Client: The target is bS6, a protein of the small subunit of the bacterial ribosome. Where does the minibinder sit on it?

Target sequence: MERKYEGCFLLRGDLSDDEVEKEADFIERSILNEGGNIVKKELWGRKTLAYPIKKMEEAVYYLFYFTAPPDAIARIEDHFRRKENILRYLILQRKKLPEGEEVNAGTKSQ

Starting binder, 68 residues: SREERLARRAARLAKRAGPDALVVVSPSGKTSVFRAPGMTPEEMRRMYELFGVRNPDLWVRALMEARQ

Here is the predicted structure of the unmutated complex.
């Protein structure tokens, strides 16, 4: 049975816009490959960090709203642990997701 | 303390930005605003941790006080 999730991603702040979208494509493929489905993606842009992470004073904040079987979450997270450009991530279970309108984030790969 | 002042400033900015807003303020004074609808205090704590806050409970407490 699928559950609703909000994925909060901090990408390295020194990535170009094209590199950000390549990492977003990777995140999306990781979710899809493990049996999940994307509901909405939101690029929030560069955000200051309270303290530096891996010498970055800012990070690119990207939100993914998706559904997945709960047992897929650990496998999805395994994809992210080895990606150098993903500084940190947090996956929260939600009762509701935003309606599936996509905000234009520049480059669409799917 | 200095972190207390930052957390209180962040809480005031978040209140101005809306009931679902969180704010991070760096020691250099830079601010970031983001939306966190429907988050519990524990989820807010984890969001502050995500953005590198040293004492997340302090920031959650300041925010909850500002929203009263």
């Amino acid at each position: 049975m699928e559950r609703k999730y909000e994925g909060c991603f901090l990408l390295r702040g020194d990535l170009s816009d094209d590199e950000v979208e390549k990492e977003a494509d990777f995140i999306e493929r990781s979710i899809l490959n493990e049996g999940g489905n994307i509901v909405k993606k939101e690029l929030w842009g560069r955000k200051t960090l309270a303290y530096p992470i891996k010498k970055m004073e800012e990070a690119v904040y990207y939100l993914f709203y998706f559904t997945a079987p709960p047992d897929a979450i650990a496998r999805i997270e395994d994809h992210f642990r080895r990606k150098e450009n993903i500084l940190r991530y947090l996956i929260l279970q939600r009762k509701k997701l935003p309606e599936g309108e996509e905000v234009n984030a520049g480059t669409k790969s799917q | 303390s200095r972190e207390e002042r930052l957390a209180r400033r962040a809480a005031r900015l978040a209140k101005r930005a809306g009931p679902d807003a969180l704010v991070v303020v760096s020691p250099s004074g830079k601010t970031s605003v983001f939306r966190a609808p429907g988050m519990t205090p524990e989820e807010m704590r984890r969001m502050y941790e995500l953005f590198g806050v040293r004492n997340p409970d302090l920031w959650v407490r300041a925010l909850m006080e500002a929203r009263q």

Consultant: It covers a sheet and the adjoining loops. The target's strands present a hydrophobic patch of C8, L10, L90 and L92, along with aromatic W44 and Y61 and charged E42, K47 and R88. Its loops supply A50, Y51 and R94. The binder meets this site mainly with its second strand and second helix. Every structure here is predicted, and every binding outcome is inferred from those structures, not measured.

Client: Call the best design so far the parent. The first round puts E43Q in the binder's second helix. What happens?

Consultant: It is predicted to bind more weakly. Binder E43 rests against target L92 and forms a salt bridge with R94. Glutamine keeps the L92 contact and hydrogen-bonds to the backbone of target Q93, while binder R46 and M47 also reach L92. These gains apparently fail to repay the lost charge pairing, so E43 stays.

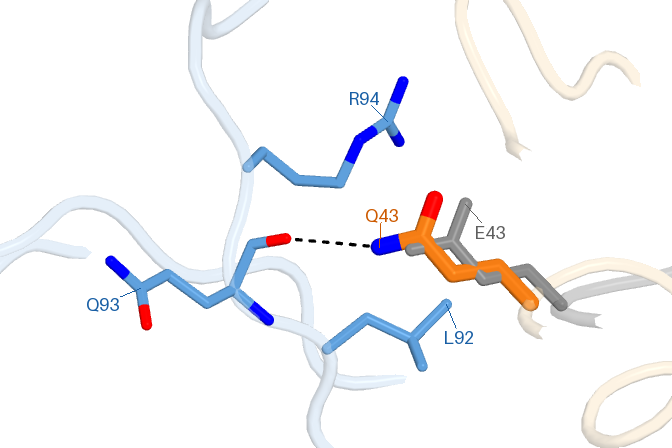
E43Q beside target L92, Q93 and R94, with the old side chain gray, the new one orange and target residues blue. These views use one predicted model apiece and draw its polar contacts as dashes; the text counts only contacts that most of the models share.

Client: What about R35I, in the second strand?

Consultant: That replacement is predicted to impair binding greatly. Binder R35 lies against target W44, whereas the isoleucine variant has no reliable placement on the target. A short, branched side chain probably cannot cover the tryptophan ring as arginine does.

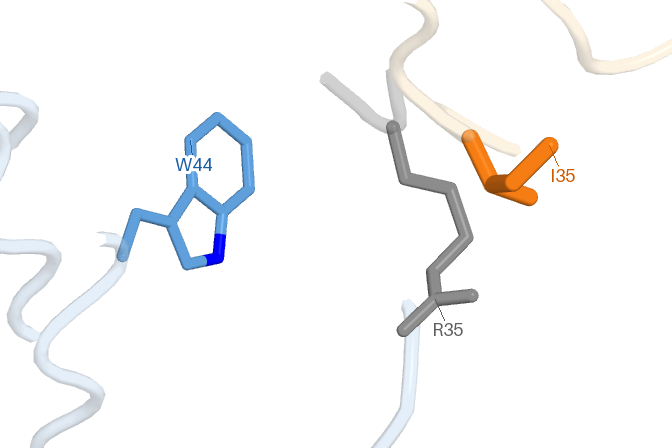
R35I with target W44.

Client: And S32A, on the same strand?

Consultant: Much weaker binding is predicted. Binder S32 touches target K47 and hydrogen-bonds to the backbone of T48. With alanine, the binder's position becomes uncertain. Only a hydroxyl is removed, which suggests that this small polar group helps align the strand.

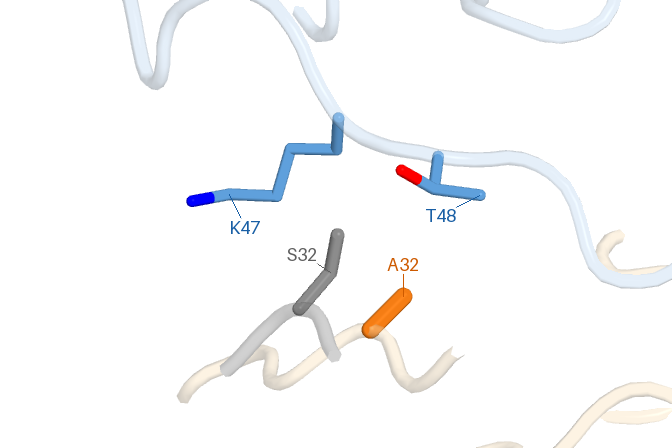
S32A beside target K47 and T48.

Client: How does R35Q fare together with L50K, in the second helix?

Consultant: The pair is predicted to bind far more weakly, and no dependable complex emerges. In the parent, R35 meets target W44, and L50 nestles among target L10, R88, Y89 and L90. Lysine would bring a positive charge into a largely nonpolar pocket beside an arginine. That looks costly, but this round cannot separate the two replacements.

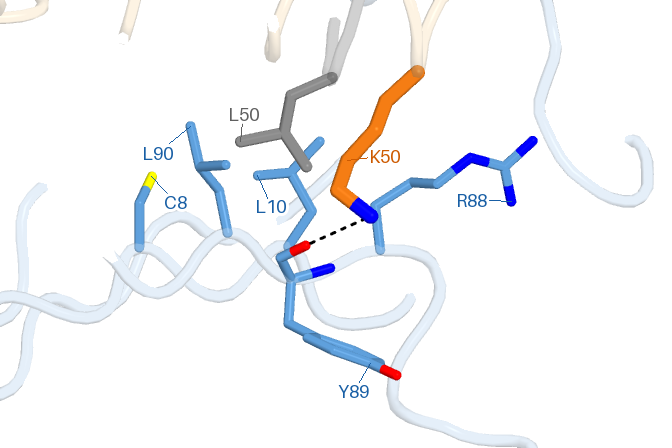
L50K among target C8, L10, R88, Y89 and L90.

Client: What does F34L do in the second strand?

Consultant: It is predicted to bind much more tightly and becomes the parent. Leucine touches target Y61 just as phenylalanine does, while binder P27 loses its contact with target Y51. The contacts alone don't explain the gain. Perhaps a smaller hydrophobic side chain lets the surrounding interface settle better.

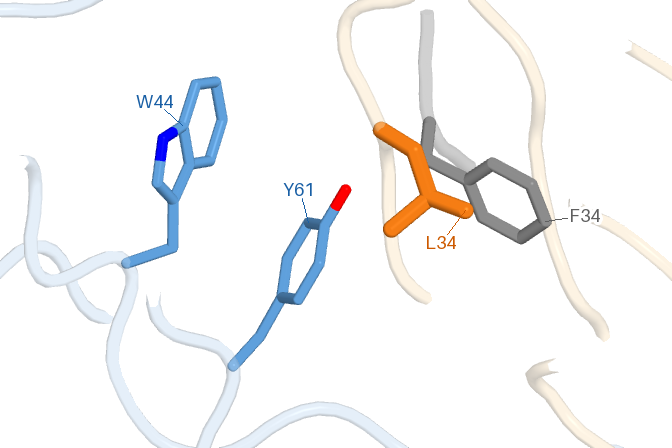
F34L with target W44 and Y61.

Client: With L34 in place, how does R35F compare?

Consultant: Predicted binding is far weaker. In this parent, R35 both covers target W44 and forms a salt bridge with target E101. Phenylalanine keeps the ring contact but cannot pair charges, and binder M39 comes away from target L92. Touching W44 seems to be only part of the arginine's job.

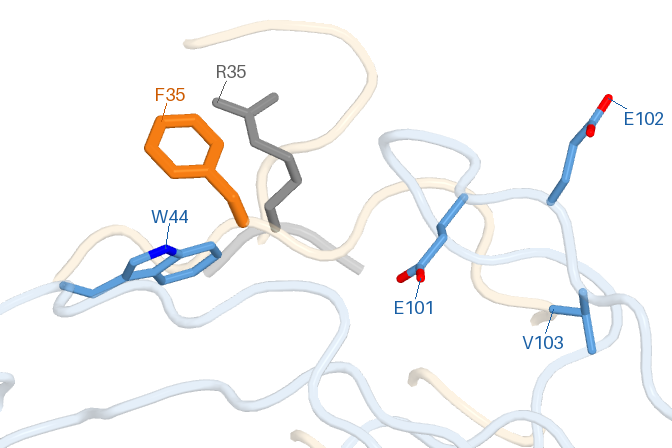
R35F near target W44, E101, E102 and V103.

Client: This round makes V24L, in the first strand. What follows?

Consultant: The model has it binding much more weakly. Binder V24 fits against target T48, L49 and A50, but leucine retains only A50, and binder R35 loses target W44. The longer side chain may push a close-fitting surface out of alignment.

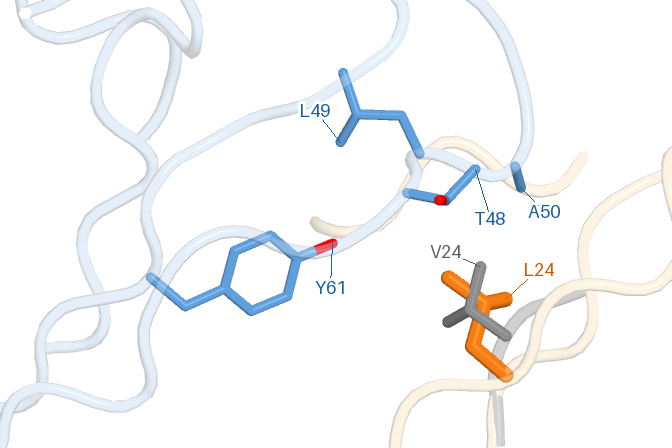
V24L beside target T48, L49, A50 and Y61.

Client: And F51Y, in the second helix?

Consultant: It is predicted to impair binding severely. Binder F51 contacts target L10, K47 and Y61, and its backbone hydrogen-bonds to that of target A50. Tyrosine preserves all but the Y61 contact, which binder L34 also loses. There is probably little room for an added hydroxyl in this cluster.

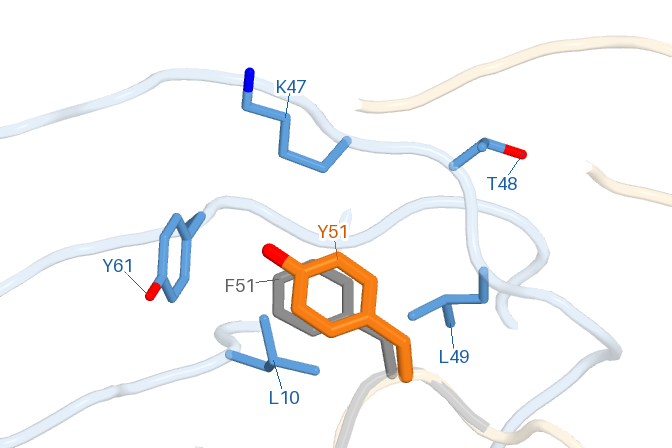
F51Y among target L10, K47, T48, L49 and Y61.

Client: What comes of V33S, in the second strand?

Consultant: This variant is expected to bind far more weakly. The backbone of binder V33 hydrogen-bonds to target K47, while serine only grazes target W44 and K47. A side chain can influence a backbone bond by shaping the chain, and serine may support this strand less well.

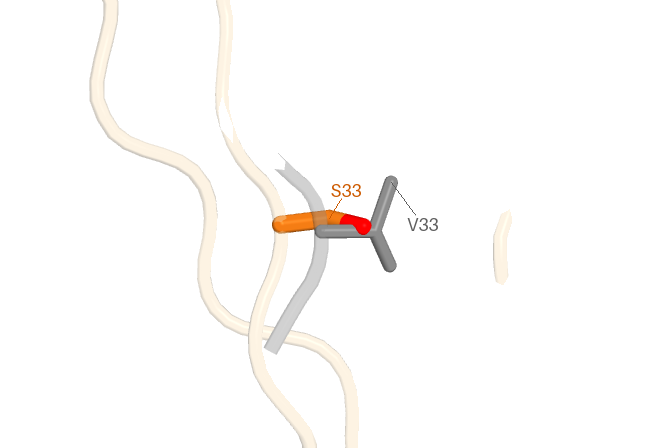
V33S, with no target residue near enough to draw.

Client: How about L50V, back in the second helix?

Consultant: The prediction is much weaker binding. Binder L50 reaches target L10, R88, Y89 and L90, but valine reaches only L10. Being hydrophobic is apparently insufficient without the length to fill the pocket, and valine also suits helices less well.

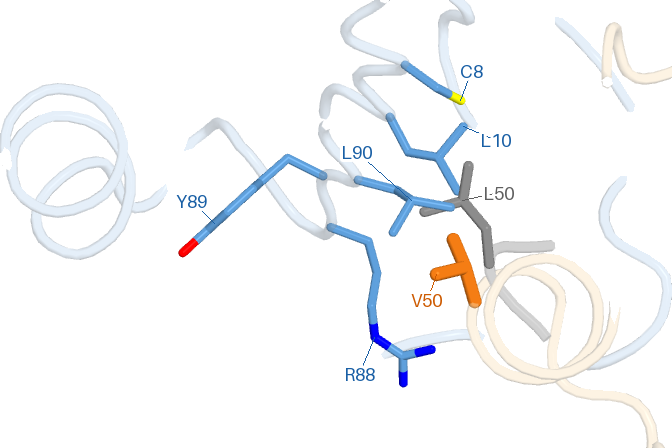
L50V with target C8, L10, R88, Y89 and L90.

Client: Suppose R35I is combined with F51L?

Consultant: Together they are predicted to impair binding heavily, leaving no trustworthy arrangement of the complex. They alter both the arginine that meets target W44 and E101 and the ring that meets target L10, K47 and Y61. R35I alone is already damaging in the starting design, so this says little about F51L itself.

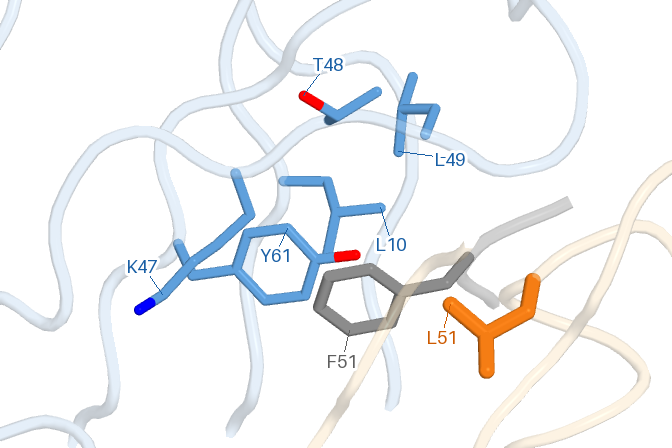
F51L beside target L10, K47, T48, L49 and Y61.

Client: What is the outcome for T31L, in the second strand?

Consultant: It is predicted to bind much more weakly. Binder T31 only brushes target T48, yet the leucine variant cannot be placed with confidence. Direct contacts don't account for that; threonine may help maintain the strand's shape.

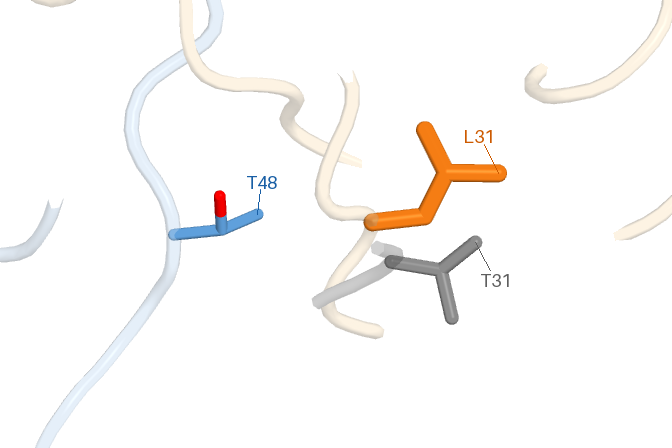
T31L near target T48, with the variant laid onto the earlier design's pose.

Client: And V25Y, in the first strand?

Consultant: Far weaker binding is computed here too. Both residues make only glancing contact with target A50, so the interface offers no clear explanation. One possibility is that the bulky ring disturbs the binder's own packing.

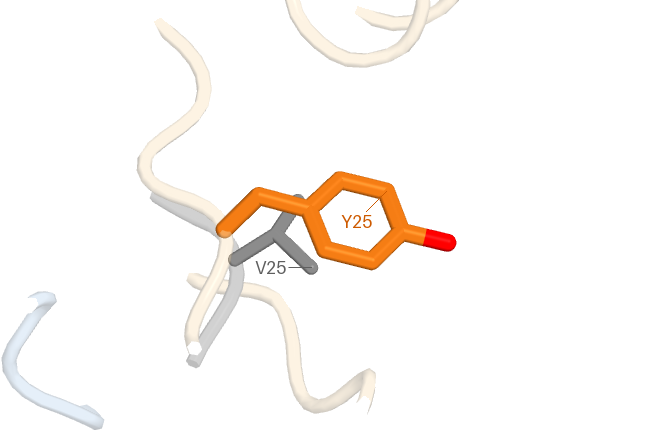
V25Y, with no target residue within drawing range.

Client: P27R changes the loop between those strands. How does it do?

Consultant: It is predicted to improve binding, and R27 joins L34 in the parent. Proline scarcely reaches target A50. Arginine makes a backbone-to-backbone hydrogen bond with it and lies against target Y51 and P52. Replacing proline frees the backbone and supplies an amide hydrogen, which plausibly lets the loops pair while the long side chain adds contact.

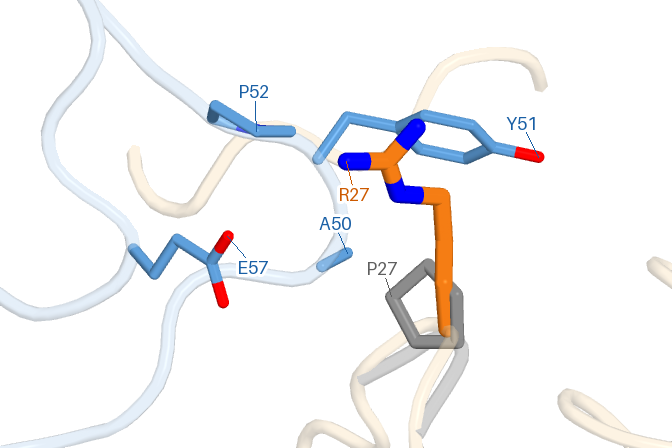
P27R with target A50, Y51, P52 and E57.

Client: What does R35D do to this parent?

Consultant: The design is predicted to bind far more weakly. Aspartate hardly meets target W44, where arginine rests. Binder R27 also loses its bond to target A50 and its contact with P52, and binder F51 loses target K47. A short, negative side chain here seems to unsettle distant parts of the interface.

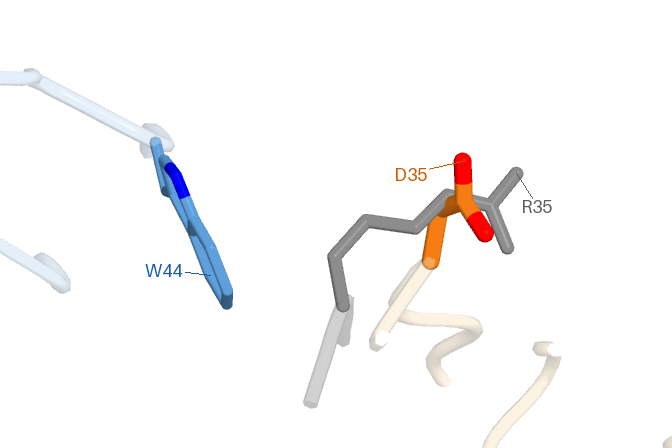
R35D beside target W44.

Client: How about V33I with G52A, in the loop after the second helix?

Consultant: That combination is predicted to impair binding sharply, with no convincing bound position. In the parent, the V33 backbone bonds to target K47, and the G52 backbone to that of target Y51. Glycine may permit a turn that alanine resists, but neither replacement is tested alone.

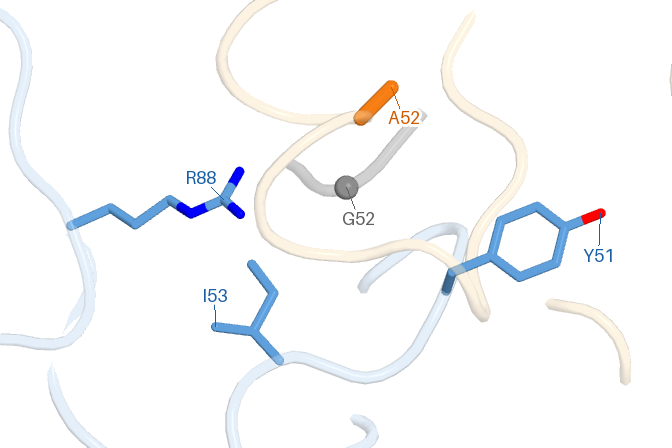
G52A near target Y51, I53 and R88, with the variant laid onto the earlier design's pose.

Client: And L50W?

Consultant: Binding is expected to be much weaker. Leucine's fit among target L10, R88, Y89 and L90 gives way to an uncertain placement of the whole binder. Tryptophan is probably too large, just as valine seems too small.

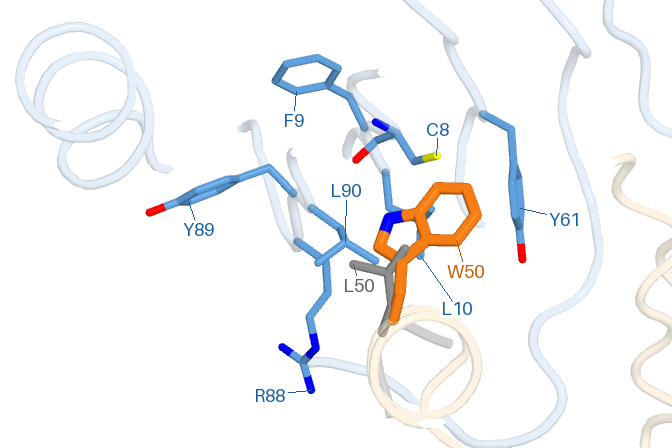
L50W among target C8, F9, L10, Y61, R88, Y89 and L90.

Client: What happens with M39I, in the loop before the second helix?

Consultant: It is modelled as binding far more weakly. Binder M39 lightly touches target E6, L92 and R94. Isoleucine holds no consistent contact, and binder R27 loses target P52. These small changes don't fully explain so large an effect, though a branched side chain might reshape the loop.

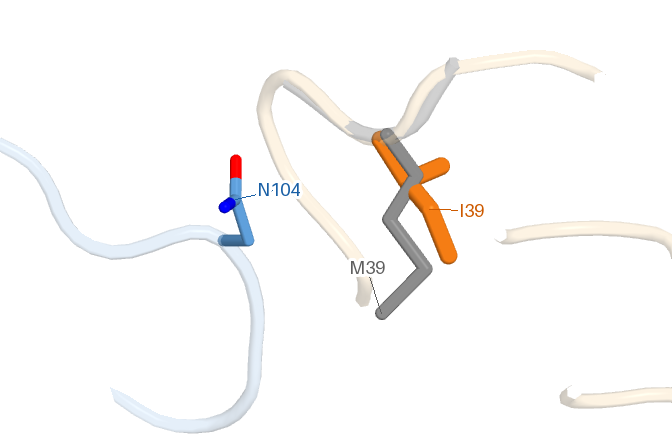
M39I near target N104, with the old binder laid onto the new pose.

Client: This round pairs V33R in the second strand with P37R in the following loop. What is the result?

Consultant: The pair is predicted to bind more tightly, and both are kept. Binder R33 retains valine's backbone bond to target K47. R37 just skims target R94, whereas proline has no lasting contact. The clearer gains lie elsewhere: binder E3 hydrogen-bonds to target Y51, and binder R35 gains a salt bridge with target E42 and a hydrogen bond to Y65. This suggests a subtle repositioning, which cannot be credited to either replacement alone.

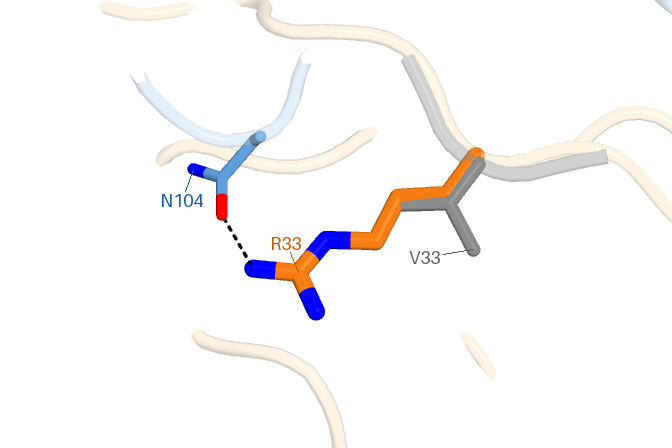
V33R with target N104.

Client: Which design is best overall?

Consultant: The one carrying P27R, V33R, F34L and P37R. It is predicted to bind much more tightly than the start, with a confidently modelled interface.

Final sequence: SREERLARRAARLAKRAGPDALVVVSRSGKTSRLRARGMTPEEMRRMYELFGVRNPDLWVRALMEARQ

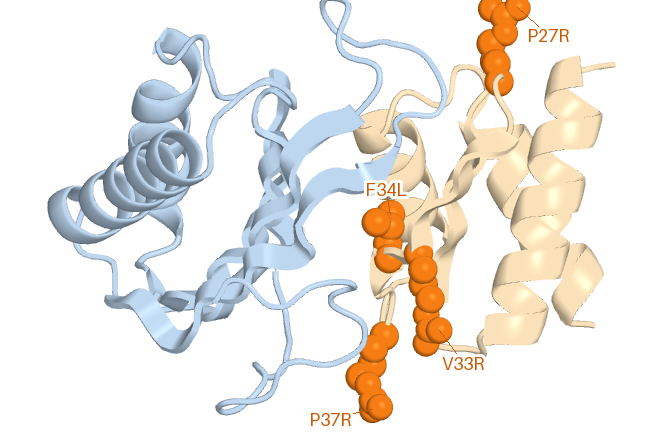
The whole final complex, with the target pale blue, the binder pale orange and side chains that differ from the start as orange spheres.

Client: So what does this target want from a binder?

Consultant: The predictions favor closely sized hydrophobic side chains at the center. Binder L50 fills the pocket of target L10, R88, Y89 and L90, while binder L34 and F51 share target Y61, and compact V24 sits against target L49 and A50. Binder M47 covers target C8 and L90, though no round tests it.

Around that center, they favor specific polar partners: binder R35 for target W44, E42 and Y65, binder E43 for target R94, and the S32 hydroxyl for the backbone of target T48. Backbone hydrogen bonds from binder positions 27, 33, 51 and 52 hold the target's stretch from K47 to Y51. Arginine is preferred to proline at 27, and arginines at 33 and 37 are supported as a pair.

In the binder, the predictions argue against removing the charge at 43, replacing R35, shrinking or enlarging L50, adding a hydroxyl to F51, putting serine at 33 or adding bulk at 24. They also favor keeping V25, T31 and M39, since a residue that hardly meets the target can still be costly to replace.